The target is the Pentacotripeptide-repeat region of PRORP domain-containing protein, from Mesangiospermae.

Target sequence: MKVCVKLRRYVAVESLFSWFRESGGSPTVVMYTTVIHNRCRDGRHREALALAWEMEQNTSCLLDLPAYRVLVKLCVALHDPERGLRYLARMKEAGFVPTSDMYGELSEATQQRGGWPSAGS

Starting minibinder sequence: MSKEEKRKIKKEFLKEIRKIMEKLYEIWWEIEEEKAAIKQLLEVVEGDEEEKEKVKKIKEKIEKKEEALYAAAEILLELIKKFENQ

All structures and outcomes here are computed predictions, and none has been confirmed by experiment.

What happens when the binder takes Met21 to Lys, Glu26 to Gln and Lys35 to Ile, all in its first helix? Computed binding goes down sharply. The mutant cannot be placed reliably on the target, so its contacts are unknown. Met21 sits against the target's Leu16, Phe20 and Met31, and burying a charge there is a likely cost, though the other replacements may contribute.

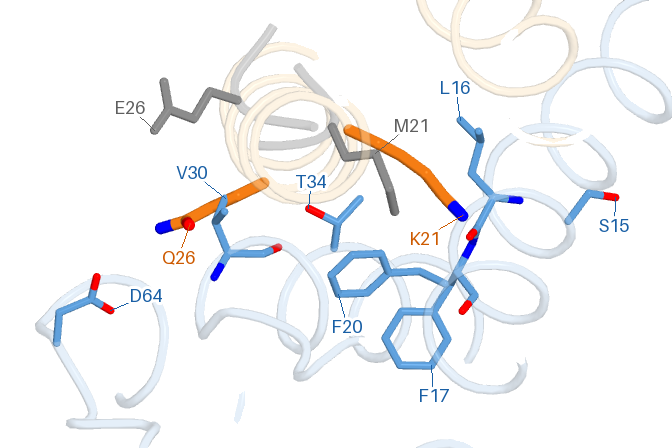
Met21 to Lys and Glu26 to Gln, overlaid on the earlier pose, with old side chains gray, new ones orange and target residues, including Leu16, Phe20 and Val30, blue. Each close-up shows one of several predicted models, with close polar atoms joined by dashes; only those that persist from model to model count as bonds in the text.

How does the binder fare with Tyr25 to Met, plus Glu66 to Asp and Glu74 to Asp in its second helix? Computed binding goes down. Both aspartates keep their salt bridges, to target Arg9 and Arg8 respectively. Met25 still meets target Met31 and Thr34 but lacks tyrosine's ring and its hydrogen bonds to the target backbone, making it the likeliest cause.

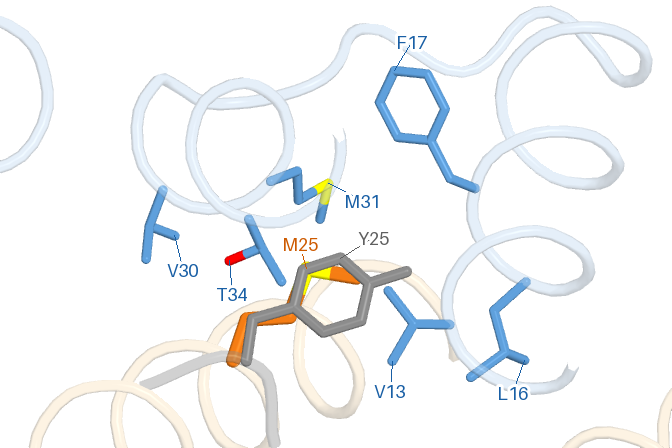
Tyr25 to Met, with target Val13, Phe17, Met31 and Thr34.

What about Glu22 to Phe, Lys35 to Asn and Ala73 to Lys? Computed binding falls steeply, and no dependable bound arrangement emerges. Ala73 lies at the edge of target Ala12 and Leu16, a nonpolar spot that may suit lysine poorly, but the three effects cannot be separated.

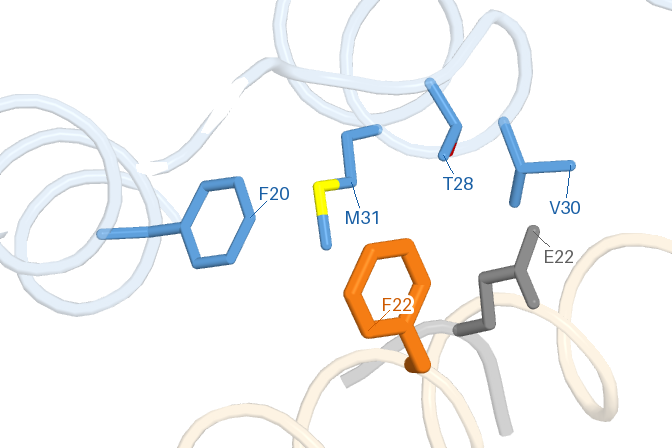
Glu22 to Phe, near target Phe20, Thr28, Val30 and Met31.

Does Trp28 to His make a difference? Computed binding holds about level, so the starting design remains the incumbent, the best so far. The smaller ring rests on target Thr34 where tryptophan lay against Arg9, and binder Glu32 gains a hydrogen bond to target His37. The gains and losses may simply cancel.

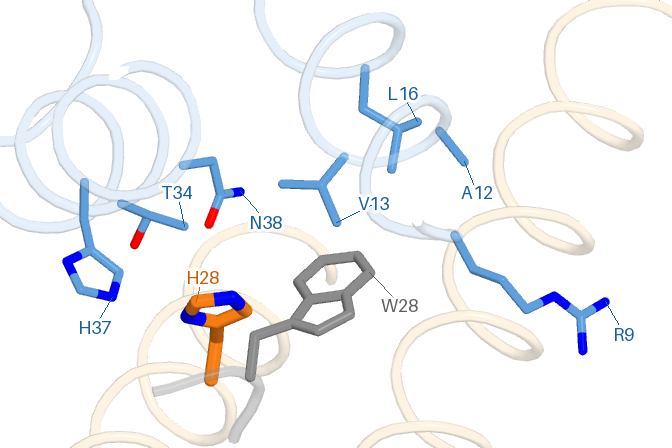
Trp28 to His, with target Arg9, Thr34 and His37.

What does Ala73 to Gln do? Computed binding goes up, and this mutant becomes the incumbent. Alanine only grazes target Ala12 and Leu16, while glutamine extends that light contact to Arg9 and Val13. A longer, uncharged side chain plausibly fills spare room beside this target helix, although such faint contacts are only a partial explanation.

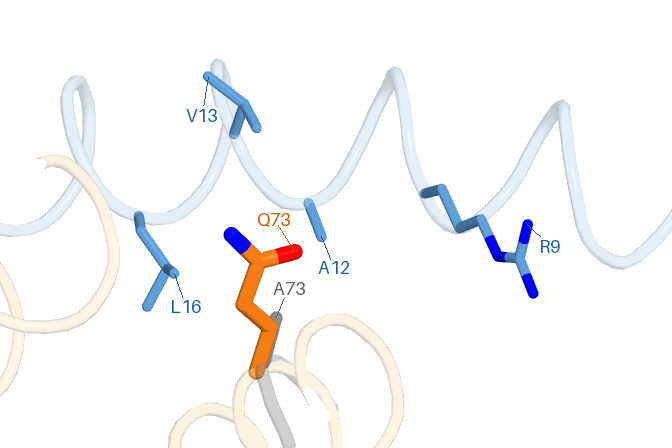
Ala73 to Gln, facing target Arg9, Ala12, Val13 and Leu16.

With Gln73 in place, what follows from Arg18 to Met? Computed binding drops a long way. Arginine lies along target Phe20, Thr28 and Met31 and hydrogen bonds to the backbone of Ser26. Methionine keeps Phe20 and Met31 but loses Thr28 and the hydrogen bond, suggesting that this position needs a polar tip as well as a greasy stem.

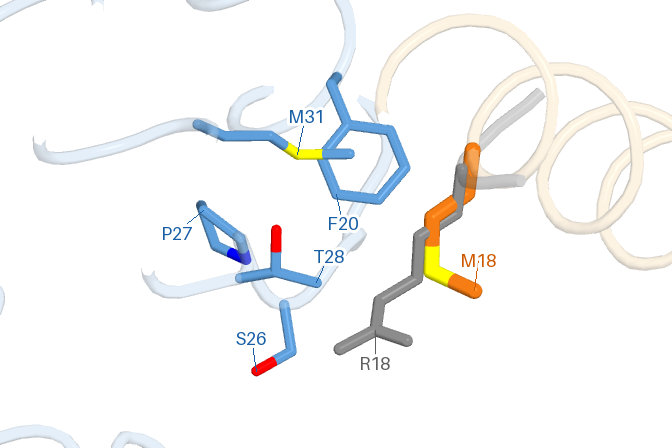
Arg18 to Met, with target Phe20, Ser26, Thr28 and Met31.

How do Met21 to Ile, Glu22 to Ile and Tyr25 to Phe work together? They send computed binding up, and all three pass into the incumbent. Ile21 trades target Met31 for Trp19 while keeping Leu16 and Phe20, and Ile22 meets Phe20 where glutamate met Thr28 and Val30. Phe25 gives up a hydrogen bond to the backbone of target Val13 but nestles among Val13, Phe17, Met31, Thr34 and Val35. A better match to this largely hydrophobic surface is the probable reason, with no single replacement able to claim it.

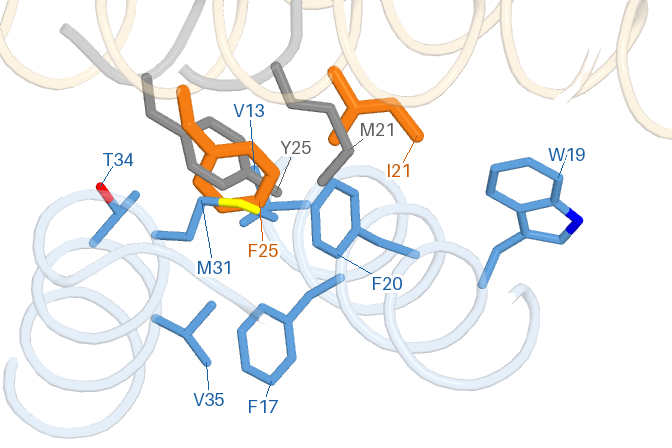
Tyr25 to Phe and Met21 to Ile, among target Val13, Phe17, Trp19, Phe20 and Met31.

What if the new Ile21 changes to Phe? Computed binding goes down heavily. The ring keeps target Leu16, Trp19 and Phe20 and adds Met31, but its binder neighbours pay: Ile22 loses target Phe20, and Phe25 loses Phe17 and Val35. The extra bulk seems to spoil the fit around it.

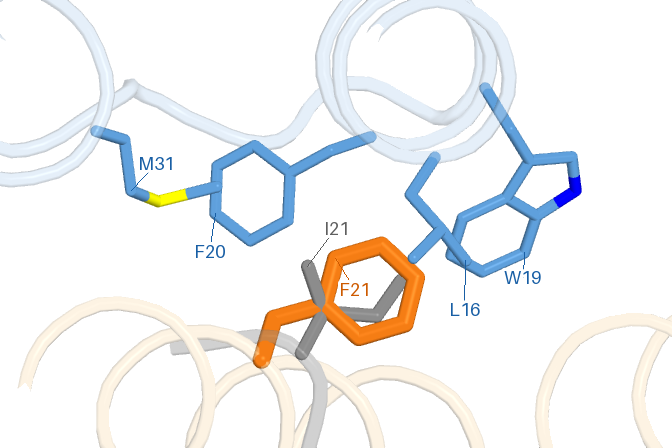
Ile21 to Phe, with target Leu16, Trp19, Phe20 and Met31.

Does Glu67 to Asp, on the second helix, matter? Computed binding is essentially unchanged, and the incumbent stays. Aspartate forms a salt bridge with target Arg9, which glutamate only brushes, while binder Glu32 loses its hydrogen bond to target His37. A new charge pair need not bring a net gain.

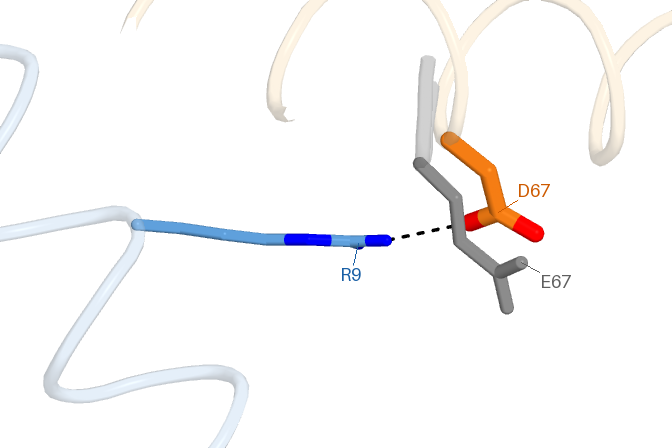
Glu67 to Asp, beside target Arg9.

What comes of Glu26 to Met, Leu77 to Val and Ile80 to Phe? The result is a large fall in computed binding. Position 26 stays marginal to target Val30. The shorter Val77 loses target Ser15, and Phe80 adds Leu16 to the existing Trp19 contact. Shifting bulk along the second helix may disturb its seating, but the contacts identify no clear culprit.

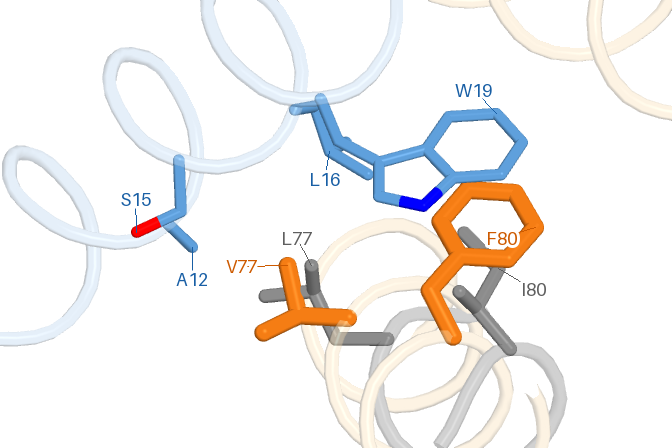
Leu77 to Val and Ile80 to Phe, with target Ala12, Ser15, Leu16 and Trp19.

How does Arg18 to Tyr compare with the incumbent? Computed binding stays much the same, so arginine is retained. In the incumbent it leans on target Phe20 and hydrogen bonds to Ser23. Tyrosine does both, spreads over Trp19 and the Gly24 and Gly25 loop, and bonds to the Gly25 backbone. Set beside the methionine result, this suggests that hydrogen bonding matters more here than positive charge.

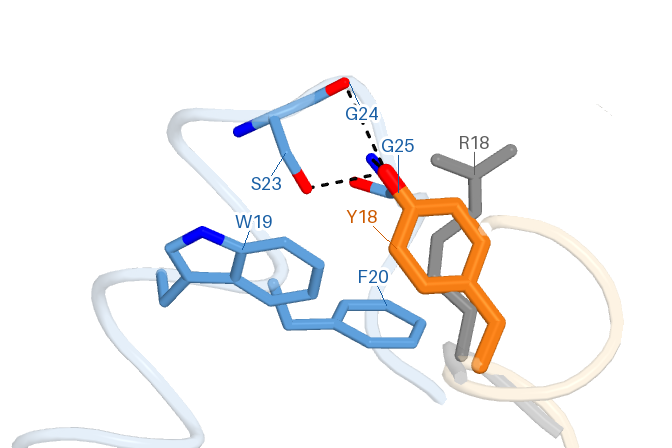
Arg18 to Tyr, with target Trp19, Phe20, Ser23, Gly24 and Gly25.

And Glu66 to Trp? Computed binding hardly moves, and the replacement is not kept. The broad ring lies against target Arg9, which glutamate only skims in the incumbent. Meanwhile binder Ile21 loses target Leu16 and binder Phe25 loses Val35, perhaps offsetting the gain.

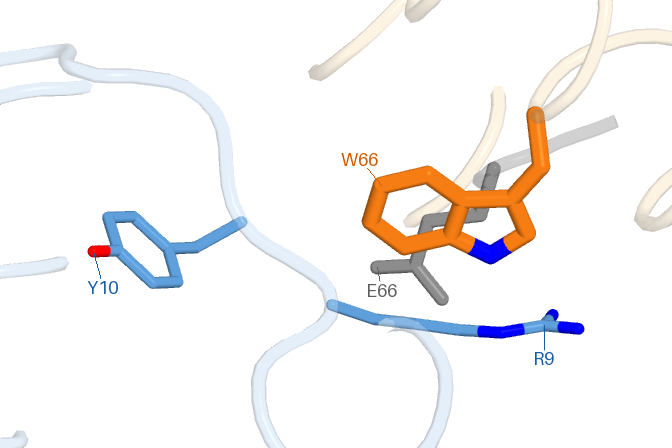
Glu66 to Trp, near target Arg9 and Tyr10.

What is the effect of Tyr70 to Leu? Up goes computed binding, giving a new incumbent. Tyrosine contacts target Arg9, whereas leucine fits against both Arg8 and Arg9, presumably using the nonpolar stems of those arginines. Binder Glu66 also settles against target Arg9, and Gln73 against Ala12, so the smaller side chain may let the second helix sit more snugly.

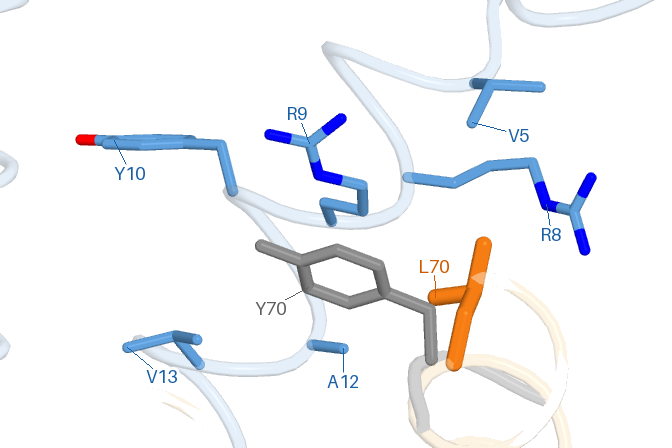
Tyr70 to Leu, with target Val5, Arg8, Arg9 and Ala12.

Where does Ile21 to Val leave things? Computed binding is about where it was, and isoleucine stays. Valine reaches the same target residues, Leu16, Trp19 and Phe20. This site appears to accept a slightly smaller branched side chain much more readily than a large ring.

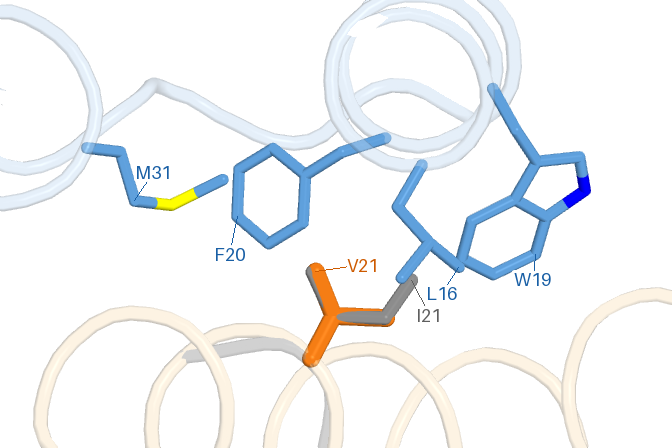
Ile21 to Val, facing target Leu16, Trp19 and Phe20.

What do Ile22 to Ala, Lys35 to Glu and Glu74 to Asp add up to? Computed binding goes down. Glu35 swaps a like-charge encounter with target Arg9 for salt bridges to Lys6 and Arg9, and Asp74 still pairs with Arg8. Ala22, however, loses isoleucine's contacts with target Phe20 and Thr28. That lost packing may outweigh the improved charge pairing, though this mutant does not isolate it.

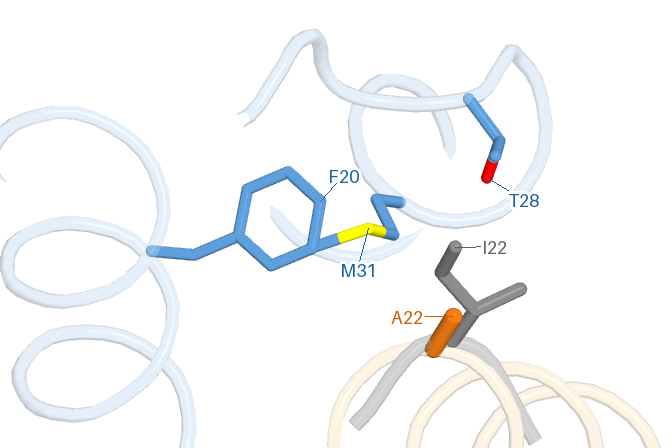
Ile22 to Ala, with target Phe20, Thr28 and Met31.

How does the incumbent respond to Ile22 to Glu, Glu26 to Leu and Leu70 to Trp? Computed binding goes far down. Leu26 gains a firmer contact with target Val30, but Glu22 loses Thr28 and puts a charge beside Phe20. Trp70 loses target Arg8, and the close packing of binder Glu66 and Gln73 that arrived with Leu70 disappears. Both the charge and the bulky ring are plausible causes.

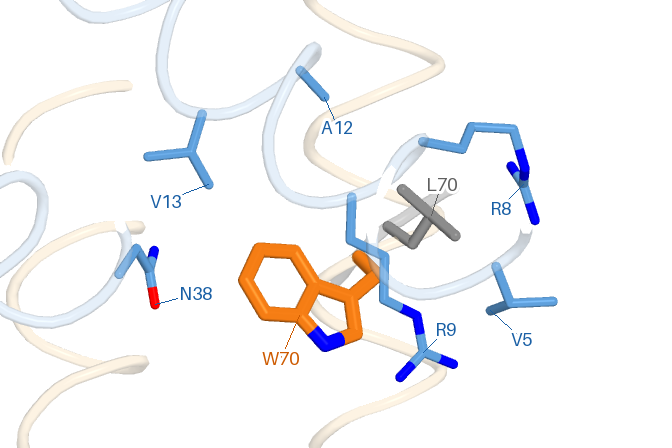
Leu70 to Trp, with target Val5, Arg8, Arg9 and Ala12.

What happens with Ile17 to Pro, Phe25 to Leu and Glu66 to Asp? This combination takes computed binding down sharply. Pro17 still touches target Trp19, but proline cannot donate a backbone hydrogen bond and may distort the first helix. Leu25 loses the ring's contact with target Phe17, while Asp66 keeps the salt bridge to Arg9. Helix strain and poorer aromatic packing could both contribute.

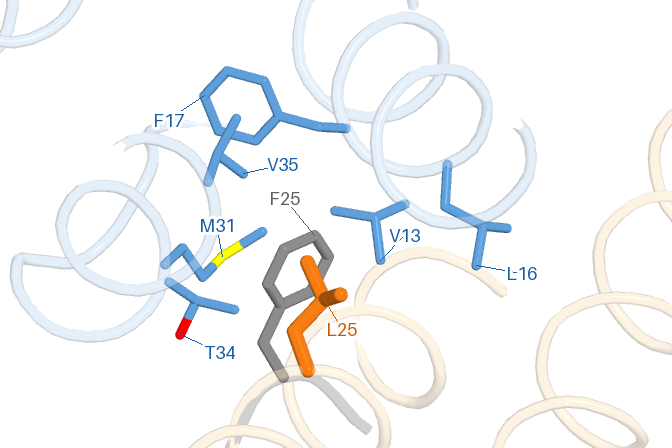
Phe25 to Leu, among target Val13, Phe17, Met31 and Thr34.

Does Leu79 to Val change the picture? Computed binding shows no real change, and the incumbent stands. Neither side chain makes a lasting contact with the target from this spot on the second helix, which probably explains the indifference.

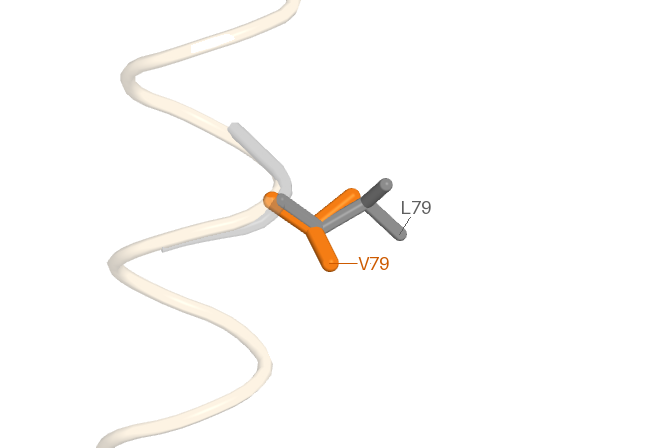
Leu79 to Val, with no target residue near enough to draw.

The best design overall carries Met21 to Ile, Glu22 to Ile, Tyr25 to Phe, Tyr70 to Leu and Ala73 to Gln. Its computed binding is far above that of the start, and its interface is predicted with confidence.

Final sequence: MSKEEKRKIKKEFLKEIRKIIIKLFEIWWEIEEEKAAIKQLLEVVEGDEEEKEKVKKIKEKIEKKEEALLAAQEILLELIKKFENQ

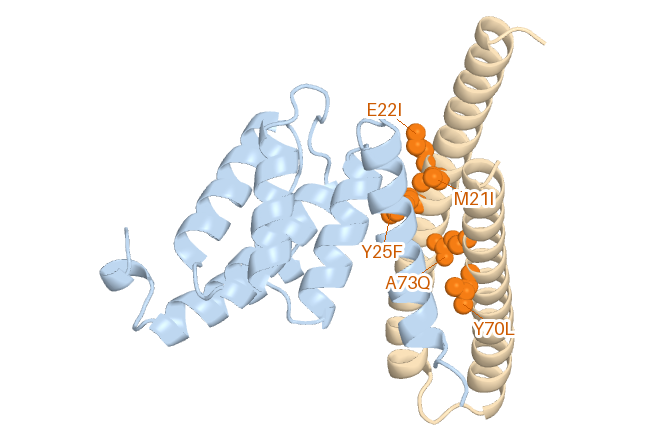
The whole final complex, with the target pale blue, the binder pale orange and side chains that differ from the start as orange spheres.

Against this target, the predictions favor a first helix with a closely fitted hydrophobic face. Binder position 21 suits a compact branched residue, Ile or Val, against target Leu16, Trp19 and Phe20. Ile22 beside target Phe20, and Phe25 among Val13, Phe17, Met31 and Thr34, are favored too, though both are tested only in combinations. Position 18 prefers Arg or Tyr, which can cover target Phe20 while hydrogen bonding around Ser23.

On the second helix, the predictions favor Leu70 against target Arg8 and Arg9, and neutral Gln73 against Ala12 and Leu16. The best design also keeps Trp28 and Trp29 over target Thr34 and His37, Leu77 on Leu16, and Ile80 on Trp19. Its Glu32, Glu66 and Glu74 pair with target Arg41, Arg9 and Arg8, respectively.

The clearest things to avoid in the binder are a large ring at 21 and the loss of hydrogen bonding at 18. Combined mutants also caution against lysine at 21 or 73, a tiny or charged residue at 22, losing the ring at 25, tryptophan at 70 and proline within the first helix. Extra salt bridges to target Arg9 bring no evident gain in computed binding, so the fit of the side chains comes first.